Design review: a nanobody against the helical surface of a DUF1492 domain-containing protein

The target is a DUF1492 domain-containing protein from Halanaerobiaceae, and the site is a set of helices crowded with positive charge. Lys27, Lys30, Lys80, Lys90, Lys91, Lys98 and Arg102 surround a small greasy patch made by Ile26, Leu29 and Ile83, with a few acids (Glu84, Asp95, Glu99) in between. A binder here has to answer the lysines with acids, cover the patch with nonpolar side chains, and avoid setting like charges against each other. All structures and outcomes below are computed; nothing has been measured at the bench.

The target sequence is: MTIKAGLDNSVFRFVEHELYNYQETIKDLKEINHDDIETKSSGNLLPYDRYSSNRSYPWGSSTEDCGIDLITNKIAYRMKRTIEAIGRAKKRLDDEKKELFRLKYQKGMSWQQITIEINISRRTYYRWRDEIVYITAEEMGLC

The binder is a nanobody, numbered sequentially along the chain shown. The starting design is: QVQLQESGGGLVQPGGSLRLSCAASGTDIELNEMGWYRQAPGKERELVASISVFGDADYAESVEGRFTISRDNVKNTLYLQMNSLKPEDTAMYYCRDEDTLSWGQGTQVTVSS

In silico complex, binder last:
């Protein structure tokens, strides 16, 4: 059990994973919504694996209709909540930490590239990274 | 390269309306939070309205009920509909992409008799 930024290490890694996938999560949710409710008759939309494979659903209490539509709705709801939590976290950041968020999690730049780009020390980079992750964890309800 | 180009500003009488446009290129505004800011003479630039990736809008208290932010994802264009304009709304208005932190050059809105 390892603590990073005041978080359990597994929580820290999970939050960073969601931060890295933020724009892809938005795209995925928009594709689900854009397909409209009528396309559910085609039946077999595959949920995003990390949302479907790890969820505890009430499969045992279900009717004939608990299949793809129930799973799709729960996945879309979770995607929306994740996107909203990250959005709230971003609003709590000043511009310098928003820029770190963008360069690290959206553009995928390394700490070496970022420290040169925005002229900060490696120590400052990790301090701001940890603050971004902690604020995001709070908005996600994970601390 | 992200480019944001505002248009639609001008001179208008109190109580009038204007619609500002912000044409975006080099970024997909449907994936980003977008905002309108304004800067009156002698004041700091302030947020007027923002729109989330879901289309949820937030407004400054001073403009709530009078201004409406929206976007057209097909045209990749952000809008600000400004109604019931007051002299206090006189400012340079700027479009911002909150994810790329990019700014437009601004469009002047002047509300005077």
């Amino acid at each position: 059990m390892t603590i990073k930024a005041g978080l359990d290490n597994s929580v820290f890694r999970f939050v960073e994973h969601e931060l890295y996938n933020y724009q892809e999560t938005i795209k995925d949710l928009k594709e689900i919504n854009h397909d409209d409710i009528e396309t559910k008759s085609s039946g077999n939309l595959l949920p995003y694996d990390r949302y479907s494979s790890n969820r505890s659903y009430p499969w045992g209490s279900s009717t004939e209709d608990c299949g793809i539509d129930l799973i799709t709705n729960k996945i879309a709801y979770r995607m929306k909540r994740t996107i909203e939590a990250i959005g709230r976290a971003k609003k709590r950041l000043d511009d310098e930490k928003k820029e770190l968020f963008r360069l690290k999690y959206q553009k995928g730049m390394s700490w070496q590239q970022i420290t040169i780009e925005i002229n900060i020390s490696r120590r400052t980079y990790y301090r701001w990274r940890d603050e971004i992750v902690y604020i995001t964890a709070e908005e996600m309800g994970l601390c | 390269q992200v480019q944001l180009q505002e248009s639609g500003g001008g001179l208008v009488q109190p109580g009038g309306s204007l619609r500002l446009s912000c044409a975006a290129s080099g970024t997909d505004i449907e994936l980003n939070e977008m905002g309108w800011y304004r800067q009156a003479p002698g004041k700091e630039r302030e947020l007027v309205a923002s729109i989330s990736v879901f289309g949820d809008a937030d407004y400054a208290e001073s403009v709530e009920g009078r201004f409406t932010i929206s976007r057209d994802n097909v045209k990749n264009t952000l809008y600000l509909q400004m109604n019931s304009l007051k002299p206090e709304d006189t400012a340079m208005y700027y479009c911002r992409d909150e994810d790329t932190l990019s700014w437009g050059q601004g469009t002047q809105v002047t509300v005077s008799s």

In this first incumbent, the binder's Glu33 pairs with the target's Lys91, Arg96 with Asp95, and Asp99 with Lys90. Phe54 and Val53 in CDR2 and Leu31 in CDR1 supply most of the greasy contact, while Leu101 in CDR3 lies against Lys98 and Glu99.

The first mutant combines Phe54 to Val, Thr100 to Ile and Leu101 to Phe. Phe54 covers Leu29, Lys80, Ile83 and Glu84 on the target; Thr100 only grazes Arg102. The mutant ranks worse, and the incumbent stays. The model gives no reliable placement for the new side chains, so their contacts can't be read. Valine is much smaller than phenylalanine and may leave the patch less covered, but the three mutations can't be separated.

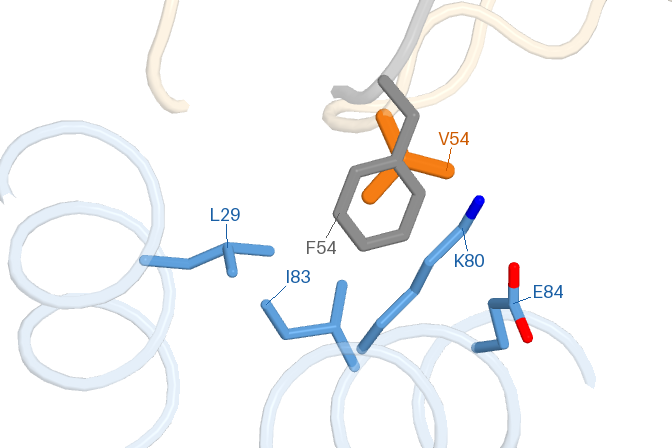
Close-up of Phe54 to Val, with the old side chain in gray, the new one in orange and target residues Leu29, Lys80, Ile83 and Glu84 in blue. Dashes in these pictures mark polar contacts in a single prediction; the description keeps to bonds found in a majority of the models.

The next mutant carries a single mutation in CDR1, Leu31 to Met. Leu31 rests on the target's Lys27. The mutant ranks better and becomes the incumbent. Met31 now touches Ile26, Lys27 and Lys30, and the binder's Leu101 also gains contact with Arg102. Methionine is longer and more flexible than leucine, which probably lets it cover more of this surface.

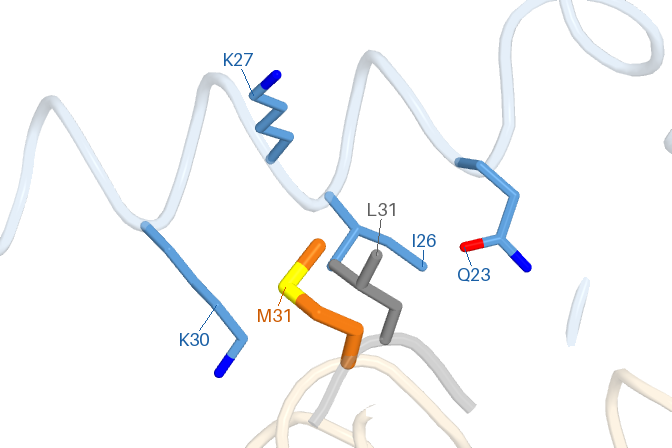
Close-up of Leu31 to Met, with target residues Gln23, Ile26, Lys27 and Lys30.

Met31 to Leu now comes together with Ala57 to Thr. Met31 has the three contacts just described; Ala57, in CDR2, has no steady contact with the target. Predicted binding is reduced, and Met31 and Ala57 are kept. Leu31 loses Lys30, Thr57 finds no partner, and the binder's Asp58 loses its salt bridge with Lys91. The shorter leucine fits the earlier result at this position, though Ala57 to Thr may contribute too.

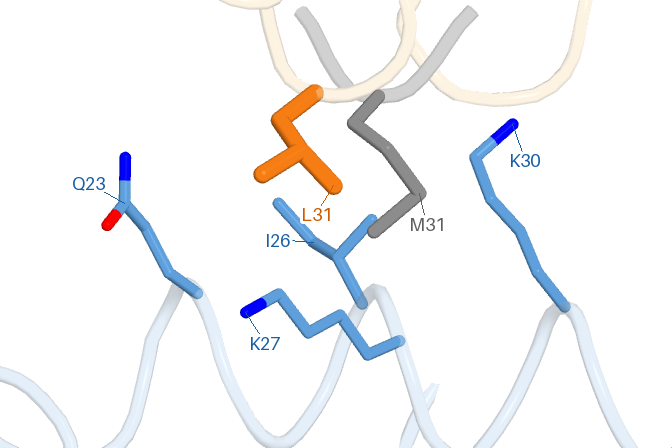
Close-up of Met31 to Leu, with target residues Gln23, Ile26, Lys27 and Lys30.

Another mutant pairs Ser50 to Arg in CDR2 with Glu98 to Asp in CDR3. Ser50 has only slight contact with the target's Lys91, and Glu98 only slight contact with Lys90. This one ranks worse, so neither mutation is carried forward. Arg50 does lie against Lys91, but that puts two positive charges side by side, a likely cost. Asp98 touches Lys90 as lightly as Glu98 did.

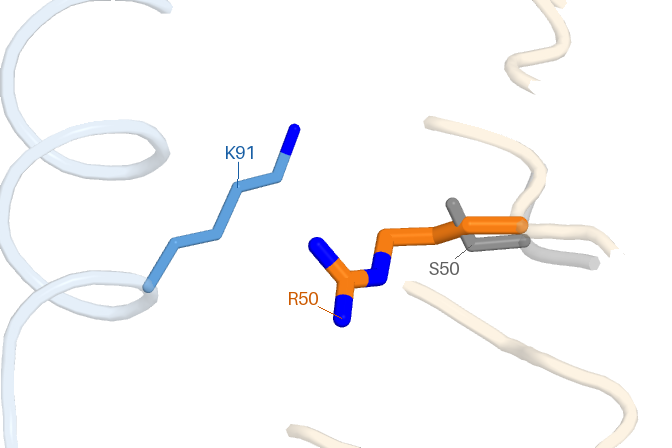
Close-up of Ser50 to Arg, with target residue Lys91.

Three mutations follow together: Asp28 to Ser, Glu30 to Asp and Phe54 to Leu. Asp28 has no steady contact, Glu30 lies against the target's Lys30, and Phe54 covers Leu29, Lys80, Ile83 and Glu84. The mutant is predicted to strengthen binding, and all three are carried forward. Asp30 makes a backbone hydrogen bond to Lys30, and Leu54 keeps every contact of Phe54 except Leu29. Elsewhere the binder's Glu98 gains a salt bridge with Lys98, while Leu101 loses Arg102. The added charge pairing may help, but no single mutation can be credited.

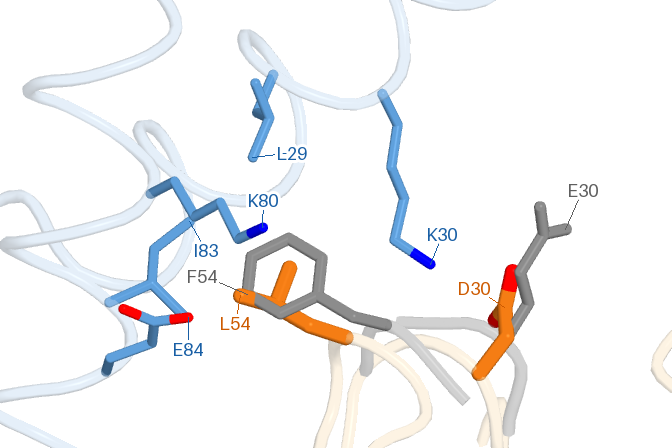
Close-up of Phe54 to Leu and Glu30 to Asp, with target residues Leu29, Lys30, Lys80, Ile83 and Glu84.

In CDR3, Arg96 to Glu is combined with Leu101 to Thr. Arg96 pairs with the target's Asp95 while sitting near the like-charged Lys98; Leu101 lies against Lys98 and Glu99. The mutant ranks far worse, and the incumbent holds. Glu96 has no steady contact, and Thr101 touches Asp95 and Lys98. The salt bridges from Asp58 to Lys91 and from Glu98 to Lys98 are also gone. Reversing the charge opposite Asp95 is the likeliest problem, though Leu101 to Thr is not ruled out.

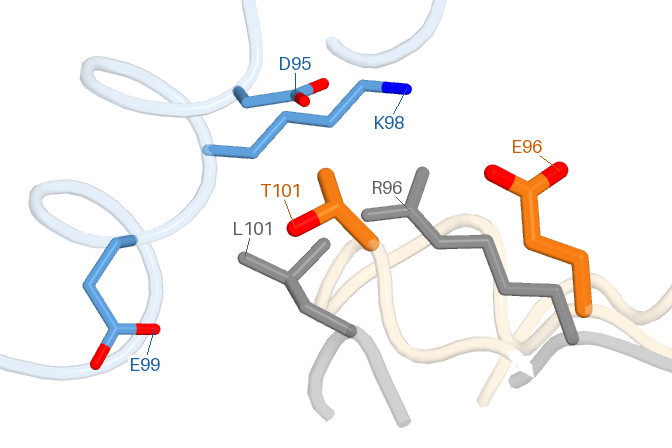
Close-up of Leu101 to Thr and Arg96 to Glu, with target residues Asp95, Lys98 and Glu99.

Met31 to Leu returns, this time with Leu54 to Phe. Met31 touches Ile26, Lys27 and Lys30; Leu54 touches Lys80, Ile83 and Glu84. Predicted binding is sharply reduced, and Met31 and Leu54 remain. The contacts at the mutated positions don't explain this: Leu31 keeps all three, and Phe54 even adds Leu29. The binder's Glu98 does lose its salt bridge with Lys98, which may be part of the cost.

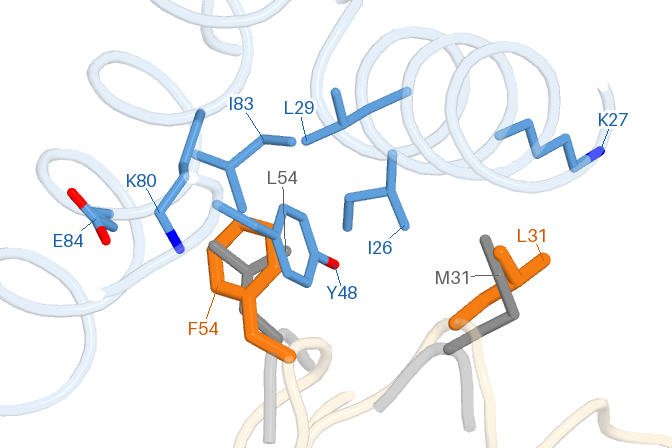
Close-up of Leu54 to Phe and Met31 to Leu, with target residues Ile26, Lys27, Leu29, Tyr48, Lys80, Ile83 and Glu84.

Two acids change length at once: Glu33 to Asp in CDR1 and Asp58 to Glu in CDR2. Both old residues pair with the target's Lys91. The mutant ranks better and becomes the incumbent with both mutations. Asp33 now pairs with Lys90, while Glu58 holds Lys91. Spreading the two acids over two lysines is a plausible gain, though the mutations were not tested apart.

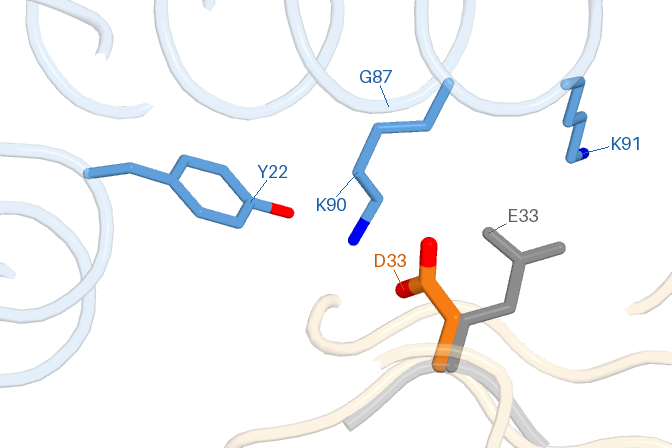
Close-up of Glu33 to Asp, with target residues Tyr22, Gly87, Lys90 and Lys91.

CDR2 next takes Ser52 to Thr, Val53 to Arg and Leu54 to Tyr. Ser52 has no steady contact, Val53 covers the target's Ile26, and Leu54 lies on Lys80, Ile83 and Glu84. This mutant ranks far worse and is dropped. The new loop has no dependable modelled position. A charged arginine is a poor match for Ile26, which may account for some of the loss.

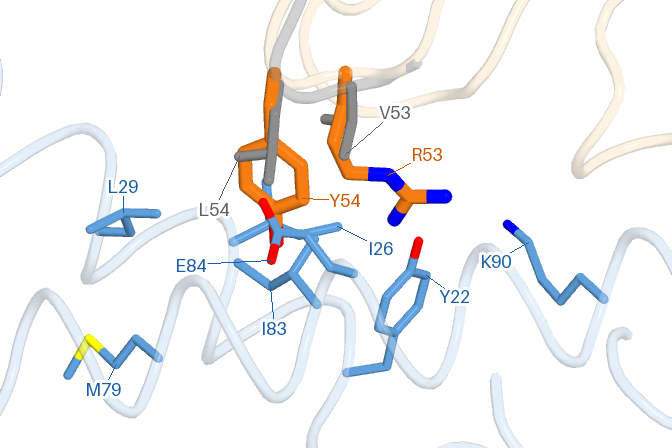
Close-up of Val53 to Arg and Leu54 to Tyr, the mutant laid onto the earlier design's pose, with target residues Tyr22, Ile26, Leu29, Met79, Ile83, Glu84 and Lys90.

Val53 to Pro is paired with Leu101 to Val. Val53 covers Ile26, and Leu101 lies against Lys98 and Glu99. Predicted binding is improved, and both mutations join the incumbent. Pro53 stays on Ile26 and makes a backbone hydrogen bond to the target's Lys30; Val101 touches Asp95 and Lys98. Leu54 gains Leu29 but loses Lys80 and Glu84, Met31 loses Lys30, and Thr100 gains Arg102. With contacts both won and lost, the cause stays open, but both new side chains are still nonpolar.

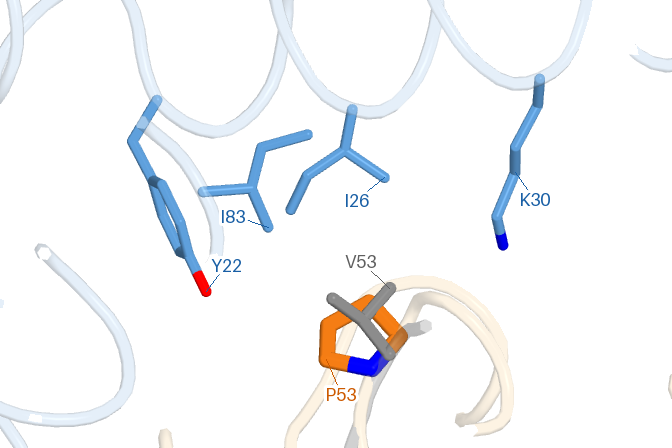
Close-up of Val53 to Pro, with target residues Tyr22, Ile26, Lys30 and Ile83.

A further mutant has Asp30 to Pro and Pro53 to Gly. Asp30 binds the target's Lys30 through both a backbone hydrogen bond and a salt bridge; Pro53 covers Ile26 and also hydrogen-bonds to Lys30 through its backbone. The mutant is predicted to weaken binding by a large margin, and the incumbent stays. No trustworthy new contacts emerge. Proline can't supply the charge that Asp30 offers Lys30, and glycine has no side chain to cover Ile26; either could matter.

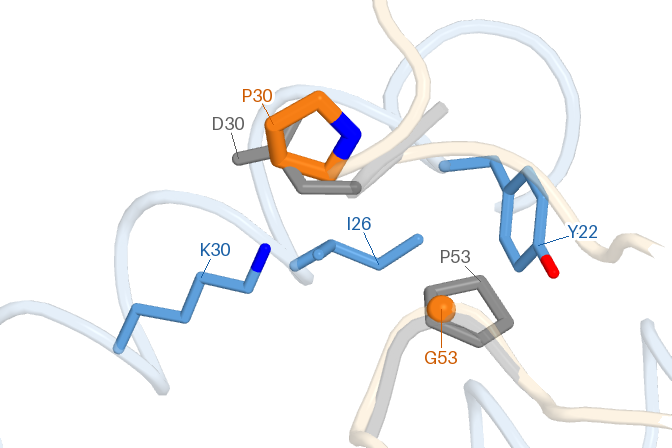
Close-up of Pro53 to Gly and Asp30 to Pro, with target residues Tyr22, Ile26 and Lys30.

Three charged positions change together: Glu58 to Arg, Arg96 to His and Asp99 to Arg. In the incumbent they pair with the target's Lys91, Asp95 and Lys90 respectively. The result ranks far worse, and none is kept. The modelled interface is too uncertain to read. Two of the mutations put arginine where an acid had faced a lysine, so repulsion is a reasonable inference.

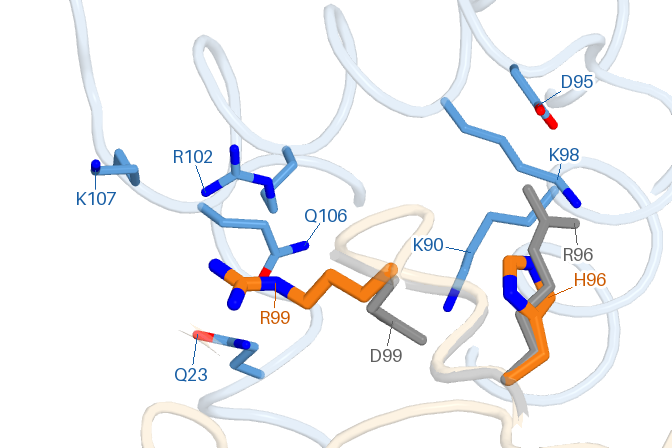
Close-up of Asp99 to Arg and Arg96 to His, the mutant laid onto the earlier design's pose, with target residues Gln23, Lys90, Asp95, Lys98, Arg102, Gln106 and Lys107.

Asp33 to Ser is tried with Arg96 to Glu. Asp33 pairs with the target's Lys90, and Arg96 with Asp95. Predicted binding drops steeply, so Asp33 and Arg96 stay. Neither Ser33 nor Glu96 has a steady contact, and the binder's Glu98 again loses Lys98. Two salt bridges vanish at the mutated positions, which likely explains much of the drop without dividing the blame.

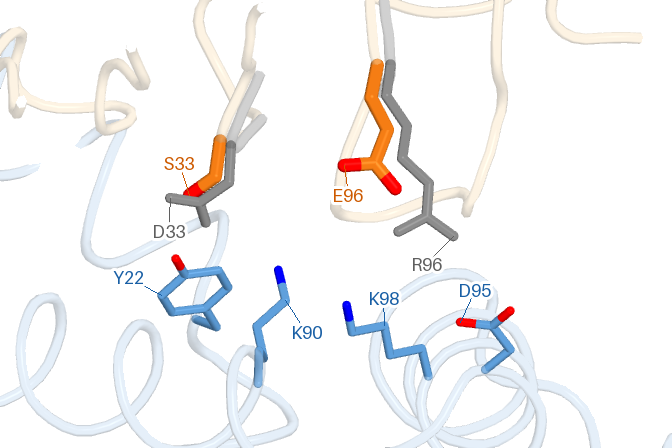
Close-up of Arg96 to Glu and Asp33 to Ser, with target residues Tyr22, Lys90, Asp95 and Lys98.

Tryptophan enters twice, as Pro53 to Trp and Asp99 to Trp. Pro53 covers Ile26 and hydrogen-bonds to Lys30 through its backbone; Asp99 pairs with Lys90. The mutant ranks far worse and is not carried forward. The model doesn't settle on a position for either tryptophan. The indole is bulky and carries no charge to replace that of Asp99, a likely weakness beside Lys90.

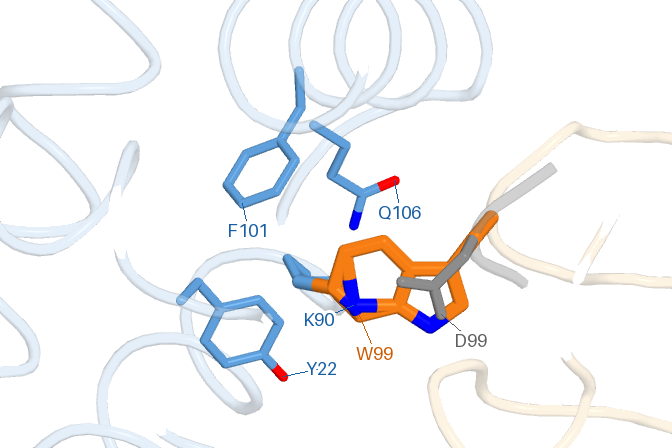
Close-up of Asp99 to Trp, with target residues Tyr22, Lys90, Phe101 and Gln106.

Asn32 to Met, Leu54 to Tyr and Thr100 to Ser come as a set. Asn32 just grazes the target's Gln23, Leu54 covers Leu29 and Ile83, and Thr100 rests on Arg102. Predicted binding is again greatly reduced, and the incumbent is retained. The new contacts can't be read with any confidence. Tyrosine is larger and more polar than leucine, so it may suit the greasy patch less well, but the other two mutations could share the blame.

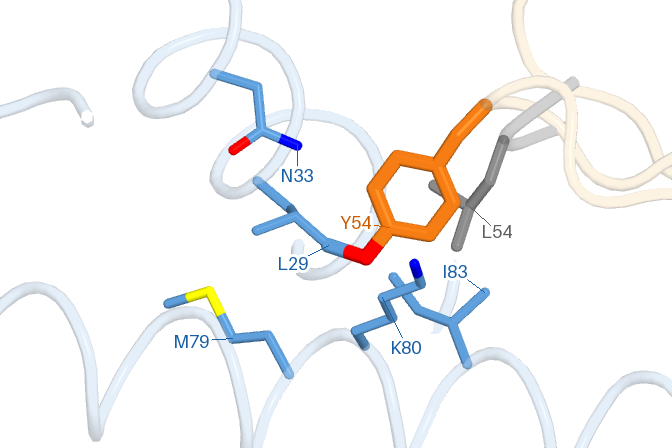
Close-up of Leu54 to Tyr, with target residues Leu29, Asn33, Met79, Lys80 and Ile83.

The overall best is therefore the mutant that brought in Pro53 and Val101. It ranks far better than the starting design and differs from it by Asp28 to Ser, Glu30 to Asp, Leu31 to Met, Glu33 to Asp, Val53 to Pro, Phe54 to Leu, Asp58 to Glu and Leu101 to Val. The final sequence is: QVQLQESGGGLVQPGGSLRLSCAASGTSIDMNDMGWYRQAPGKERELVASISPLGDAEYAESVEGRFTISRDNVKNTLYLQMNSLKPEDTAMYYCRDEDTVSWGQGTQVTVSS

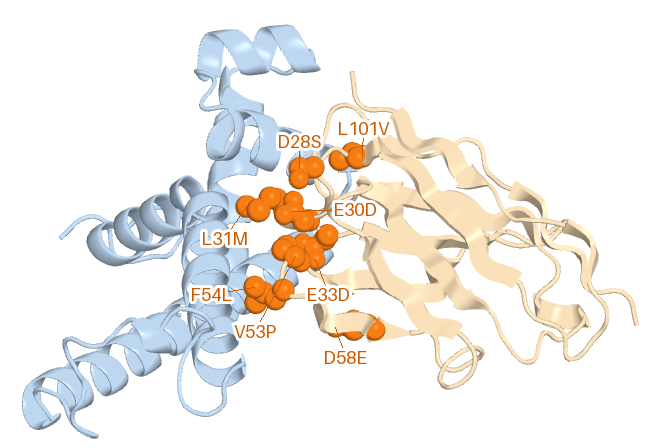
The whole final complex, with the target in pale blue, the binder in pale orange and the side chains that differ from the start as orange spheres.

What this target wants, as far as the predictions show, is a ring of well-placed charges around a modest nonpolar core. They favor acids on the binder at 30, 33, 58 and 99, facing the target's Lys30, Lys90, Lys91 and Lys90 again. Aspartate at 33 and glutamate at 58 arrived together in a better-ranked mutant, so their separate worth is unknown. Arg96 should stay opposite Asp95: glutamate there fared badly twice and histidine once, always in company. Glu98 is worth keeping for its pairing with Lys98.

For the core, the predictions favor methionine at 31, the one preference supported by a mutation made alone. They also favor leucine at 54, where valine, tyrosine and a return to phenylalanine all sat in mutants that ranked worse, and proline at 53, where arginine, glycine and tryptophan did. At 101, valine came in with a gain, while phenylalanine and threonine came with losses. Thr100 is best left alone, since neither isoleucine nor serine came with a gain. Most of these comparisons involve several mutations at once, so they are leanings rather than rules.

The main things to avoid are positive charge facing the lysines, as with arginine at 50, 58 or 99, and the loss of an acid that already has a lysine partner. More contact is not a reliable guide by itself: phenylalanine at 54 touches more of the target than leucine, yet the mutant that restored it ranked far worse. Testing the paired mutations one at a time would show which of them matter.